Researcher: The target is an ACB domain-containing protein from Chrysomelidae: MLFMGVYYQSEQEKKFKTACETARKLSKRTPNNEVIELYSLYKQATVGNINVAKPADEFARKKWEAWHSKRGVTVNKAKEQYVAKVKYLSGVYT

The starting nanobody is: EVQLVESGGGLVQTGDSLRLSCAASGSNSEIGSMAWFRQAPGKQRELVARVSSKGITKYADFAKVRFTISRDTAKQTVYLQMSSLRPEDTAVYYCAVDTFYGDYWGQGTQVTVSS

Predicted complex (target, then binder):
């Protein structure tokens, strides 16, 4: 049972998983706002729209606000944007 | 990627003090809260204390009087000063840190308090 859609999604998931591993190894010179952007796309890609209340802790709130900003981006689009962002950052910040 | 190195555990007697340390390295993420958890045999892992990046602390009830958490932001190291240790404090103590890539946990350090 092979559909082009199923094959495409399998390759997308593989690229996304690889990008997640690459992201953890990005240079420390990677700007903080870019790391936050990756987090926002990661949460949107793995959970979808934000589904938790705004926390009081300032770091947790920063994570919450980043994820909240991605409401409405589809899971597939978030994965594509994540992969593209990681590729860009890994090339620029060595 | 983030590596946590715990130290300071060991075998001590009731009433002794012990200082645990945990250094975080290798992260390309800002580190938020740093915390100590413990797990005694047959029990669930429980929070001991947490400290935010701005130094705001929170303690479990059992730890409020006898334990002090602190952090050195320059070294990204968190400490747990334990005083007046009791046999019920016997557990594996775990360091944990919050990052933009999720929570990272140390391997744990054994603290054993004998009578």
């Amino acid at each position: 049972m092979l559909f082009m859609g199923v094959y495409y999604q399998s390759e997308q998931e593989k690229k996304f998983k690889t990008a997640c591993e690459t992201a953890r190894k990005l240079s420390k010179r990677t700007p903080n706002n870019e790391v936050i952007e990756l987090y926002s796309l990661y949460k949107q890609a793995t959970v979808g729209n934000i589904n938790v209340a705004k926390p009081a802790d300032e770091f947790a709130r920063k994570k919450w606000e980043a994820w909240h900003s991605k409401r409405g981006v589809t899971v597939n689009k978030a994965k594509e944007q994540y992969v593209a962002k990681v590729k860009y950052l890994s090339g620029v910040y060595t | 990627e983030v590596q946590l190195v715990e130290s300071g555990g060991g075998l001590v007697q009731t009433g002794d003090s012990l200082r645990l340390s945990c250094a975080a390295s290798g992260s390309n993420s800002e580190i938020g809260s740093m915390a100590w958890f413990r797990q005694a045999p047959g029990k669930q892992r429980e929070l001991v204390a947490r400290v935010s990046s701005k130094g705001i602390t929170k303690y479990a009830d059992f730890a409020k009087v006898r334990f002090t958490i602190s952090r050195d932001t320059a070294k990204q190291t968190v400490y747990l000063q334990m005083s007046s240790l009791r046999p019920e404090d016997t557990a594996v103590y775990y360091c944990a840190v919050d990052t933009f890539y999720g929570d990272y946990w140390g391997q744990g350090t054994q603290v054993t308090v004998s009578s």

Modeller: All structures and binding effects here are computed, not measured.

Researcher: Numbering sequentially along each chain, the first candidate carries Ser27→Tyr, Gly32→Leu and Asp98→Tyr. Which binds more tightly, this or the starting nanobody, our template?

Modeller: The template, by a wide predicted margin. Its Asp98, in CDR3, lies against target Phe59 and forms a salt bridge with target Lys63, which tyrosine cannot do. The small CDR1 residues Ser27 and Gly32 only graze the target. The candidate cannot be placed reliably, so the cause is uncertain.

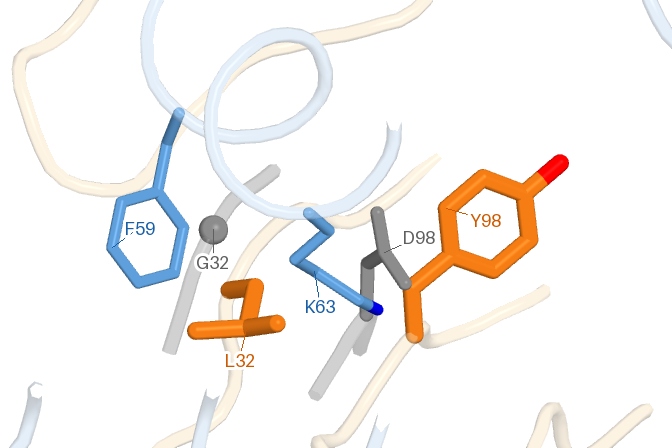
Binder Asp98→Tyr and Gly32→Leu beside target Phe59 and Lys63, with old side chains gray, new ones orange and target residues blue. Dashes in these pictures mark polar contacts in a single prediction; only those that persist from model to model count as bonds in the text.

Researcher: Do Gly26→Asn, Lys54→Gly, Tyr101→Leu and Asp103→Lys improve complementarity?

Modeller: Yes, predicted binding improves, and this becomes the template. Leu101 keeps the tyrosine's packing against target Ala23 and Val35, a nonpolar patch suited to leucine, and trades a hydrogen bond to Ala23 for a backbone bond to target Arg24. Binder Lys103, through its backbone, and Tyr104 also gain bonds to Arg24. Gly54 loses contact with target Glu58, and position 26 stays peripheral. The bonds around Arg24 may explain the gain, though no substitution is isolated.

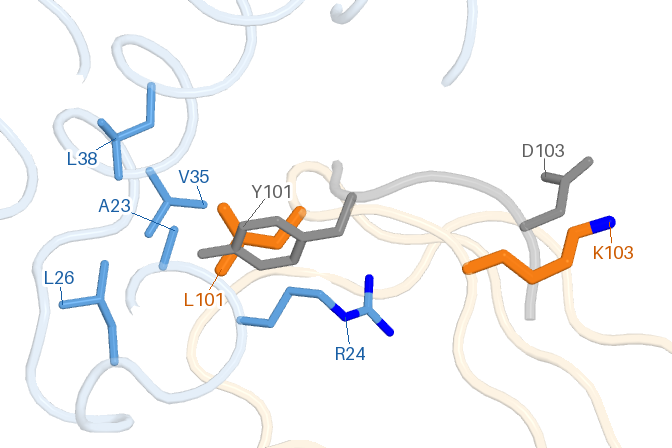
Binder Tyr101→Leu and Asp103→Lys with target Ala23, Arg24 and Val35.

Researcher: Describe the binding consequence of Ser52→Ile with Thr99→Val.

Modeller: Decline, predicted to be steep, with no dependable pose. Template Ser52, in CDR2, skims target Asp57, while Thr99 bonds to target Lys63 through its backbone. Valine has the same backbone, so these contacts don't explain the loss.

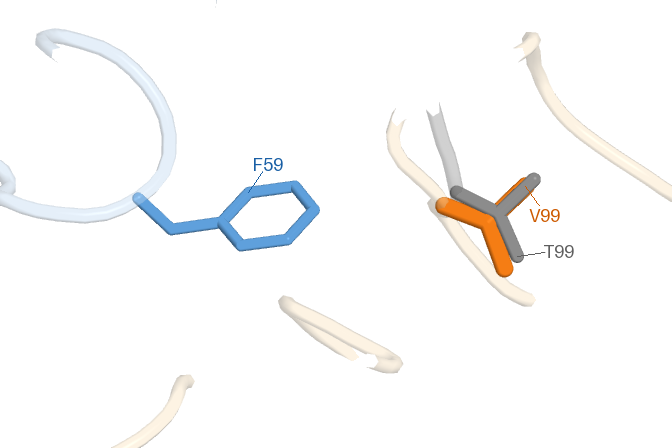
Binder Thr99→Val near target Phe59.

Researcher: Do Ser29→Phe and Tyr104→Phe weaken or strengthen the grip?

Modeller: They strengthen it in the prediction, and both carry forward. Ser29 rested against target Val35; the larger ring also reaches target Lys28 and Thr30. Phe104 stays against target Arg24 but lacks the hydroxyl that bonded to its backbone. Binder Glu1 and Glu30 gain hydrogen bonds to target Leu26 and Asn32 respectively, while binder Asn28 loses its bond to Leu26. The added contacts plausibly outweigh those lost.

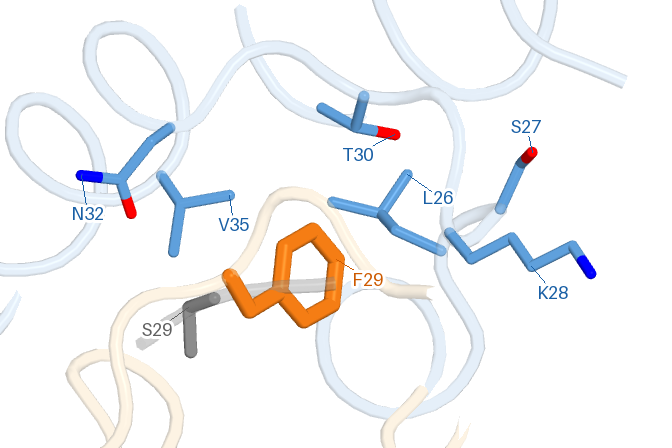
Binder Ser29→Phe among target Lys28, Thr30 and Val35.

Researcher: Compare Glu30→Gly plus Asp98→Tyr with the template: which binds more tightly?

Modeller: The template is expected to, by far. Its Glu30 hydrogen-bonds to target Asn32 and pairs with target Lys62, while its Asp98 pairs with target Lys63. The candidate's position is uncertain, but removing both negative charges probably leaves those lysines without partners.

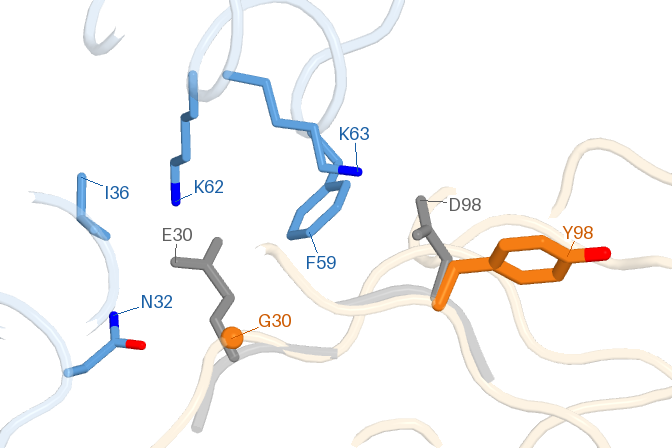
Binder Glu30→Gly and Asp98→Tyr, overlaid on the template's pose, with target Asn32, Lys62 and Lys63.

Researcher: Do Asn26→Ile, Ser27→Pro and Thr99→Pro improve the fit?

Modeller: No, computed binding worsens greatly, and no clear pose emerges. Template Asn26 and Ser27 only brush target Lys28, and Thr99 makes its backbone bond to target Lys63. Proline restricts the backbone and lacks an amide hydrogen, so it may distort either loop.

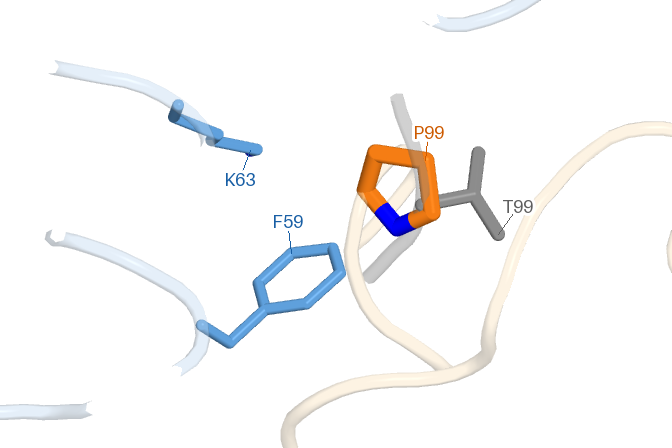
Binder Thr99→Pro, overlaid on the template's pose, beside target Phe59 and Lys63.

Researcher: What follows from Ser27→Asp, Glu30→Leu and Leu101→Ile?

Modeller: Decline, and a large one as modelled. Leu30 loses the hydrogen bonds to target Asn32 and the salt bridge to target Lys62, suggesting that nonpolar bulk cannot replace the carboxylate. Ile101, branched nearer the backbone, rests on target Arg24 instead of Ala23 and Val35. Asp27 finds no lasting partner.

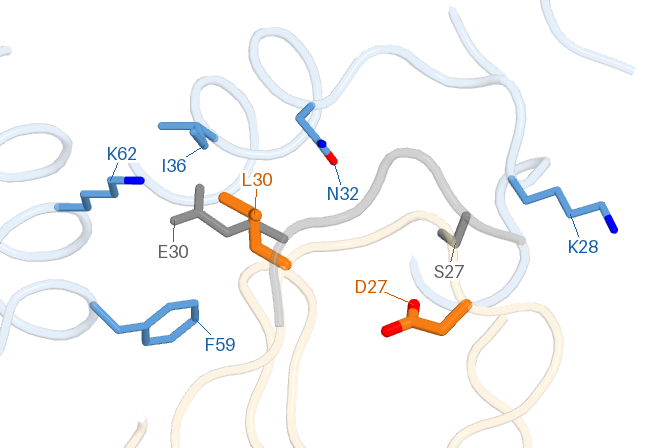
Binder Glu30→Leu and Ser27→Asp with target Lys28, Asn32 and Lys62.

Researcher: Do Ile31→Leu, Thr99→Glu, Leu101→Glu and Phe104→Asp loosen or tighten the hold?

Modeller: They are predicted to loosen it severely, leaving the pose unresolved. Template Leu101 covers target Ala23 and Val35, where burying a charge would probably be costly. Aspartate also removes the ring lying against target Arg24. Binder positions 31 and 99 could contribute too.

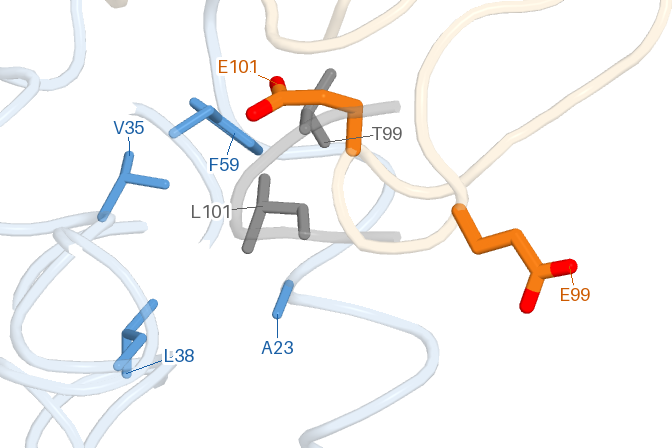
Binder Leu101→Glu and Thr99→Glu, overlaid on the template's pose, with target Ala23, Val35 and Phe59.

Researcher: Which binds more tightly, the template or a candidate with Ser52→Gly, Phe100→Tyr, Leu101→Asn and Phe104→Trp?

Modeller: The template, according to the prediction. Its Phe100 nestles among target Val35, Ile36, Tyr39, Phe59, Lys62 and Lys63. Tyr100 loses Tyr39 and Lys62, perhaps because the hydroxyl fits poorly between these helices. Asn101 hydrogen-bonds to target Ala23 instead of packing there, and Trp104 stays on target Arg24. New backbone bonds from binder Ser53 and Gly54 to target Asp57 apparently don't compensate.

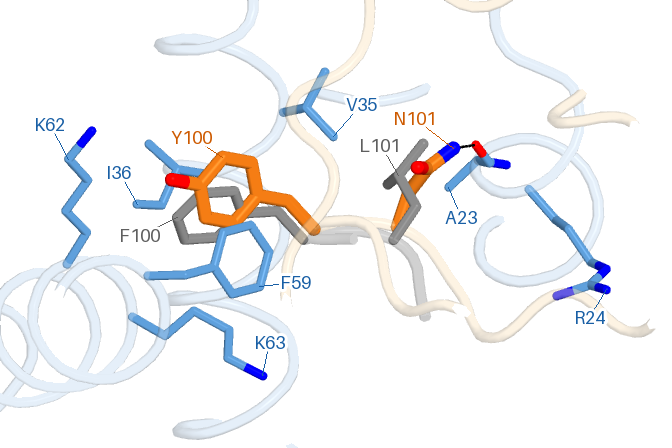
Binder Phe100→Tyr and Leu101→Asn with target Ala23, Val35, Ile36 and Phe59.

Researcher: Do Phe29→Met, Glu30→Ser, Phe100→Ile and Phe104→Leu improve complementarity?

Modeller: No, predicted binding is far worse. The rings facing target Val35, Phe59 and Arg24 become aliphatic chains, and serine cannot form the salt bridge to target Lys62. Both packing and charge pairing may suffer, though there is no trustworthy pose to inspect.

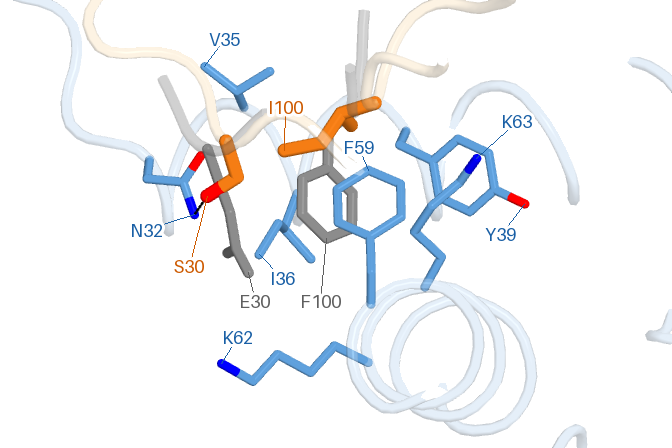
Binder Phe100→Ile and Glu30→Ser with target Asn32, Tyr39, Phe59 and Lys62.

Researcher: Sum up Asn28→Leu with Leu101→Tyr.

Modeller: Decline, computed to be large, with the placement uncertain. Template Asn28 hydrogen-bonds to the backbone of target Lys28 and Arg29, and leucine's side chain cannot make the Arg29 bond. Tyr101 was compatible with the starting pose, which casts suspicion on Leu28, although the reversal may also undo an earlier gain.

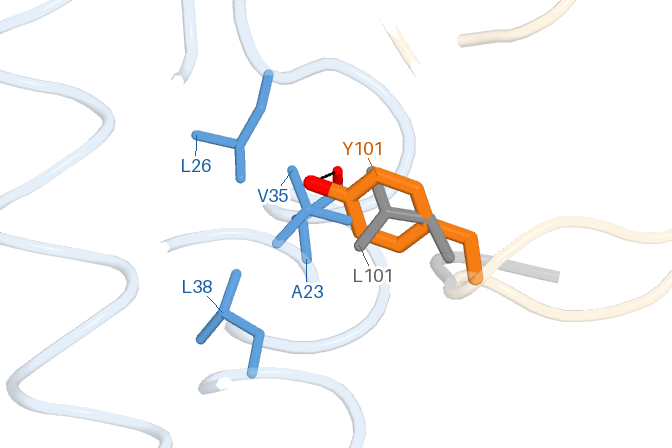
Binder Leu101→Tyr beside target Ala23, Leu26, Val35 and Leu38.

Researcher: Do Phe29→Leu, Glu30→Tyr, Ile31→Arg and Gly32→Ala weaken or strengthen the grip?

Modeller: The modelled grip weakens sharply, and no pose is convincing. This stretch of CDR1 loses the ring against target Lys28, Thr30 and Val35, along with the acid paired with target Lys62. Adding arginine near a lysine-rich surface may compound that.

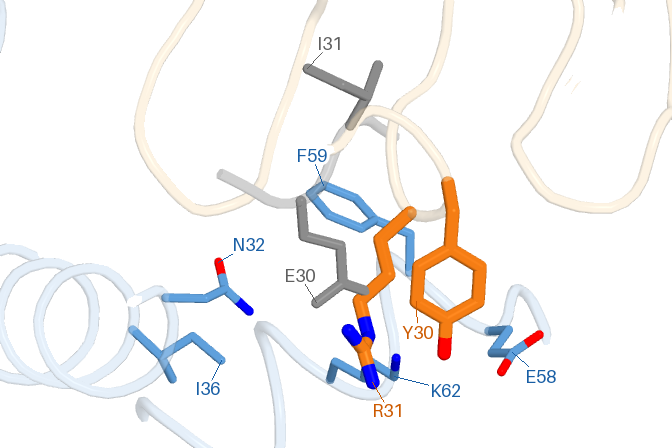
Binder Glu30→Tyr and Ile31→Arg, overlaid on the template's pose, with target Asn32, Phe59 and Lys62.

Researcher: Set Phe29→Leu, Gly32→Arg and Leu101→Thr against the template: which binds more tightly?

Modeller: The template, with a large predicted lead. Its Phe29 and Leu101 both touch target Val35, which smaller side chains may cover less well. Its Gly32 lies near target Phe59, where arginine might not fit. The candidate's own contacts cannot be assigned.

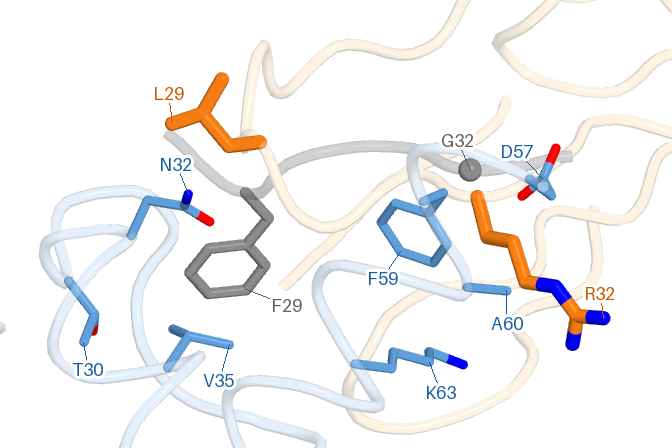
Binder Phe29→Leu and Gly32→Arg, overlaid on the template's pose, with target Thr30, Val35 and Phe59.

Researcher: Do Asn26→Asp, Ser53→Asn and Phe104→Tyr improve the fit?

Modeller: Yes, computed binding improves, making this the template. Where Asn26 merely grazed target Lys28, Asp26 forms a salt bridge and a backbone hydrogen bond with target Arg29. Tyr104 restores the bond to the backbone of target Arg24, while Asn53 has no stable contact. Either gain could be responsible. Meanwhile, binder Phe29 leaves target Thr30, and binder Asp98 loses its salt bridge to target Lys63, which therefore seems dispensable.

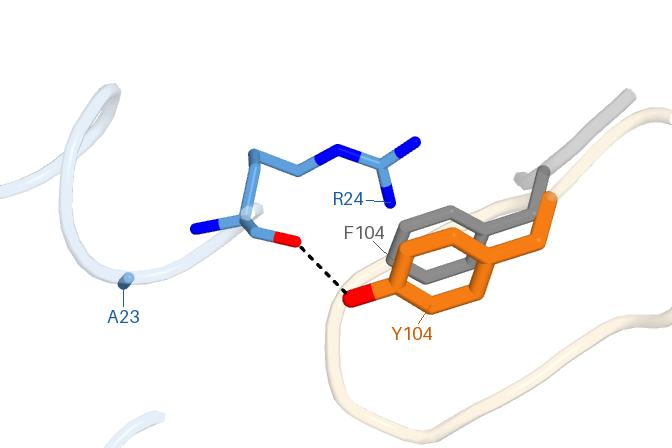
Binder Phe104→Tyr beside target Ala23 and Arg24.

Researcher: What verdict describes the effect of Glu30→Asn, Gly32→Leu and Tyr104→Glu?

Modeller: Decline, predicted to be severe, without a settled pose. Asparagine is shorter than glutamate and neutral, so the pairing with target Lys62 presumably goes. Glu104 might attract target Arg24, but it sacrifices the ring and hydroxyl that held that residue. Leu32 adds bulk near target Phe59.

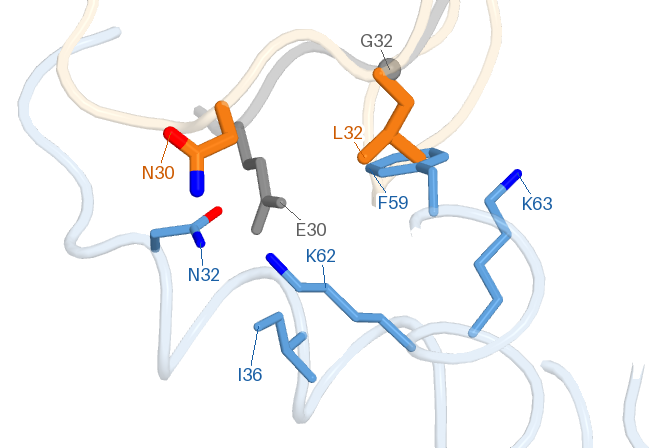
Binder Glu30→Asn and Gly32→Leu, overlaid on the template's pose, with target Asn32, Phe59 and Lys62.

Researcher: Do Ser27→Asn, Glu30→Gln, Asp98→Glu and Phe100→Trp loosen or tighten the hold?

Modeller: They loosen it greatly in the prediction. Trp100 adds contact with target Val35 and Ala66, and Glu98 pairs with target Lys63. But Gln30 loses the bonds to target Asn32 and Lys62, Asn27 leaves target Lys28, and binder Glu1 and Asn28 lose their bonds to the target's backbone. Extra CDR3 contacts apparently cannot offset the losses around CDR1.

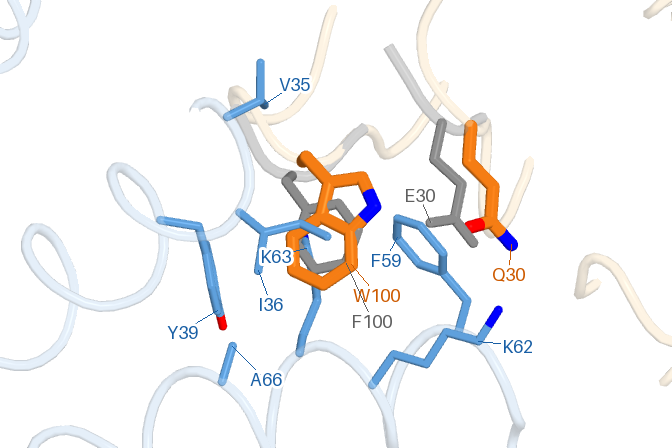
Binder Phe100→Trp and Glu30→Gln with target Tyr39, Phe59, Lys62 and Ala66.

Researcher: Compare Asp26→Trp, Glu30→His, Gly32→Thr and Asp98→Ile with the template: which binds more tightly?

Modeller: The template is expected to bind much more tightly. The candidate, which cannot be positioned with confidence, discards the acids paired with target Arg29 and Lys62. That probably suits this positively charged surface poorly. Template Gly32 and Asp98 only skim target Phe59.

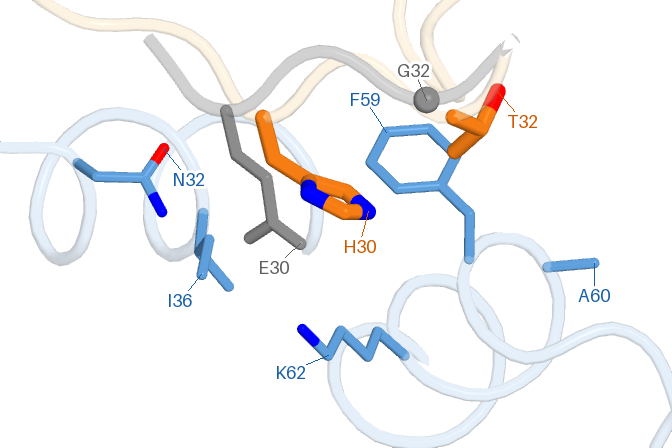
Binder Glu30→His and Gly32→Thr, overlaid on the template's pose, with target Asn32, Phe59 and Lys62.

Researcher: Do Asp26→Gly, Phe29→Ser and Lys103→Asp improve complementarity?

Modeller: No, modelled binding is much worse. Gly26 loses both links to target Arg29, and binder Asn28 shifts its bonding toward target Leu26 and Ser27. Ser29 still touches target Val35, and Asp103 keeps the backbone bond to target Arg24, so the lost salt bridge and rearranged CDR1 contacts are plausible causes.

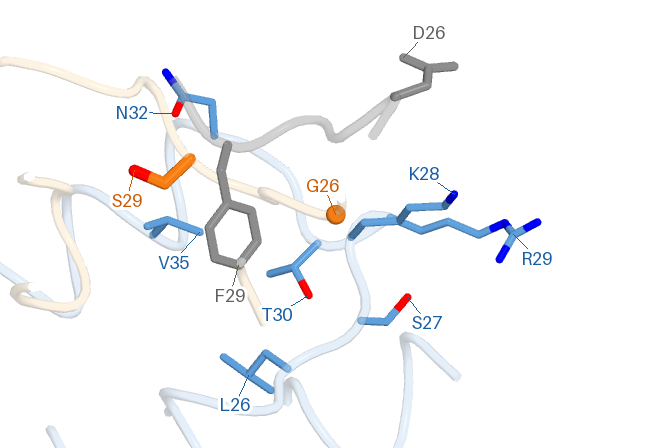
Binder Phe29→Ser and Asp26→Gly with target Lys28, Arg29 and Val35.

Researcher: Which design is best overall?

Modeller: The current template, predicted to bind far better than the start. Its net substitutions are Gly26→Asp, Ser29→Phe, Ser53→Asn, Lys54→Gly, Tyr101→Leu and Asp103→Lys.

Its sequence is: EVQLVESGGGLVQTGDSLRLSCAASDSNFEIGSMAWFRQAPGKQRELVARVSNGGITKYADFAKVRFTISRDTAKQTVYLQMSSLRPEDTAVYYCAVDTFLGKYWGQGTQVTVSS

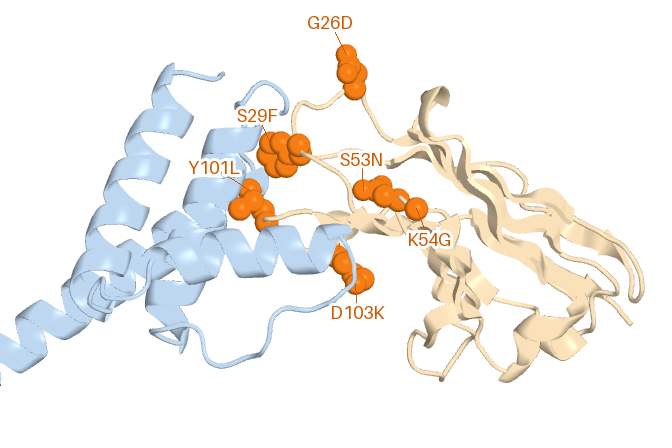
The whole final complex, with the target pale blue, the binder pale orange and side chains that differ from the start as orange spheres.

Researcher: What does this target want from a binder?

Modeller: The predictions favor acids facing its basic residues and nonpolar side chains against its helices. In CDR1, that means Asp26 for target Arg29, Glu30 for target Asn32 and Lys62, Asn28 to bond with the target loop's backbone, and Phe29 against target Val35. In CDR3, they favor Phe100 among target Ile36, Tyr39 and Phe59, Leu101 on target Val35, and Tyr104 holding target Arg24, helped by the backbone of binder residues 101 and 103.

They argue against replacing binder Glu30, Thr99, Phe100 or Leu101, even with similar residues, and against enlarging binder Gly32. Every candidate that does so fares worse, although those substitutions always come with others, so each position's share remains an inference.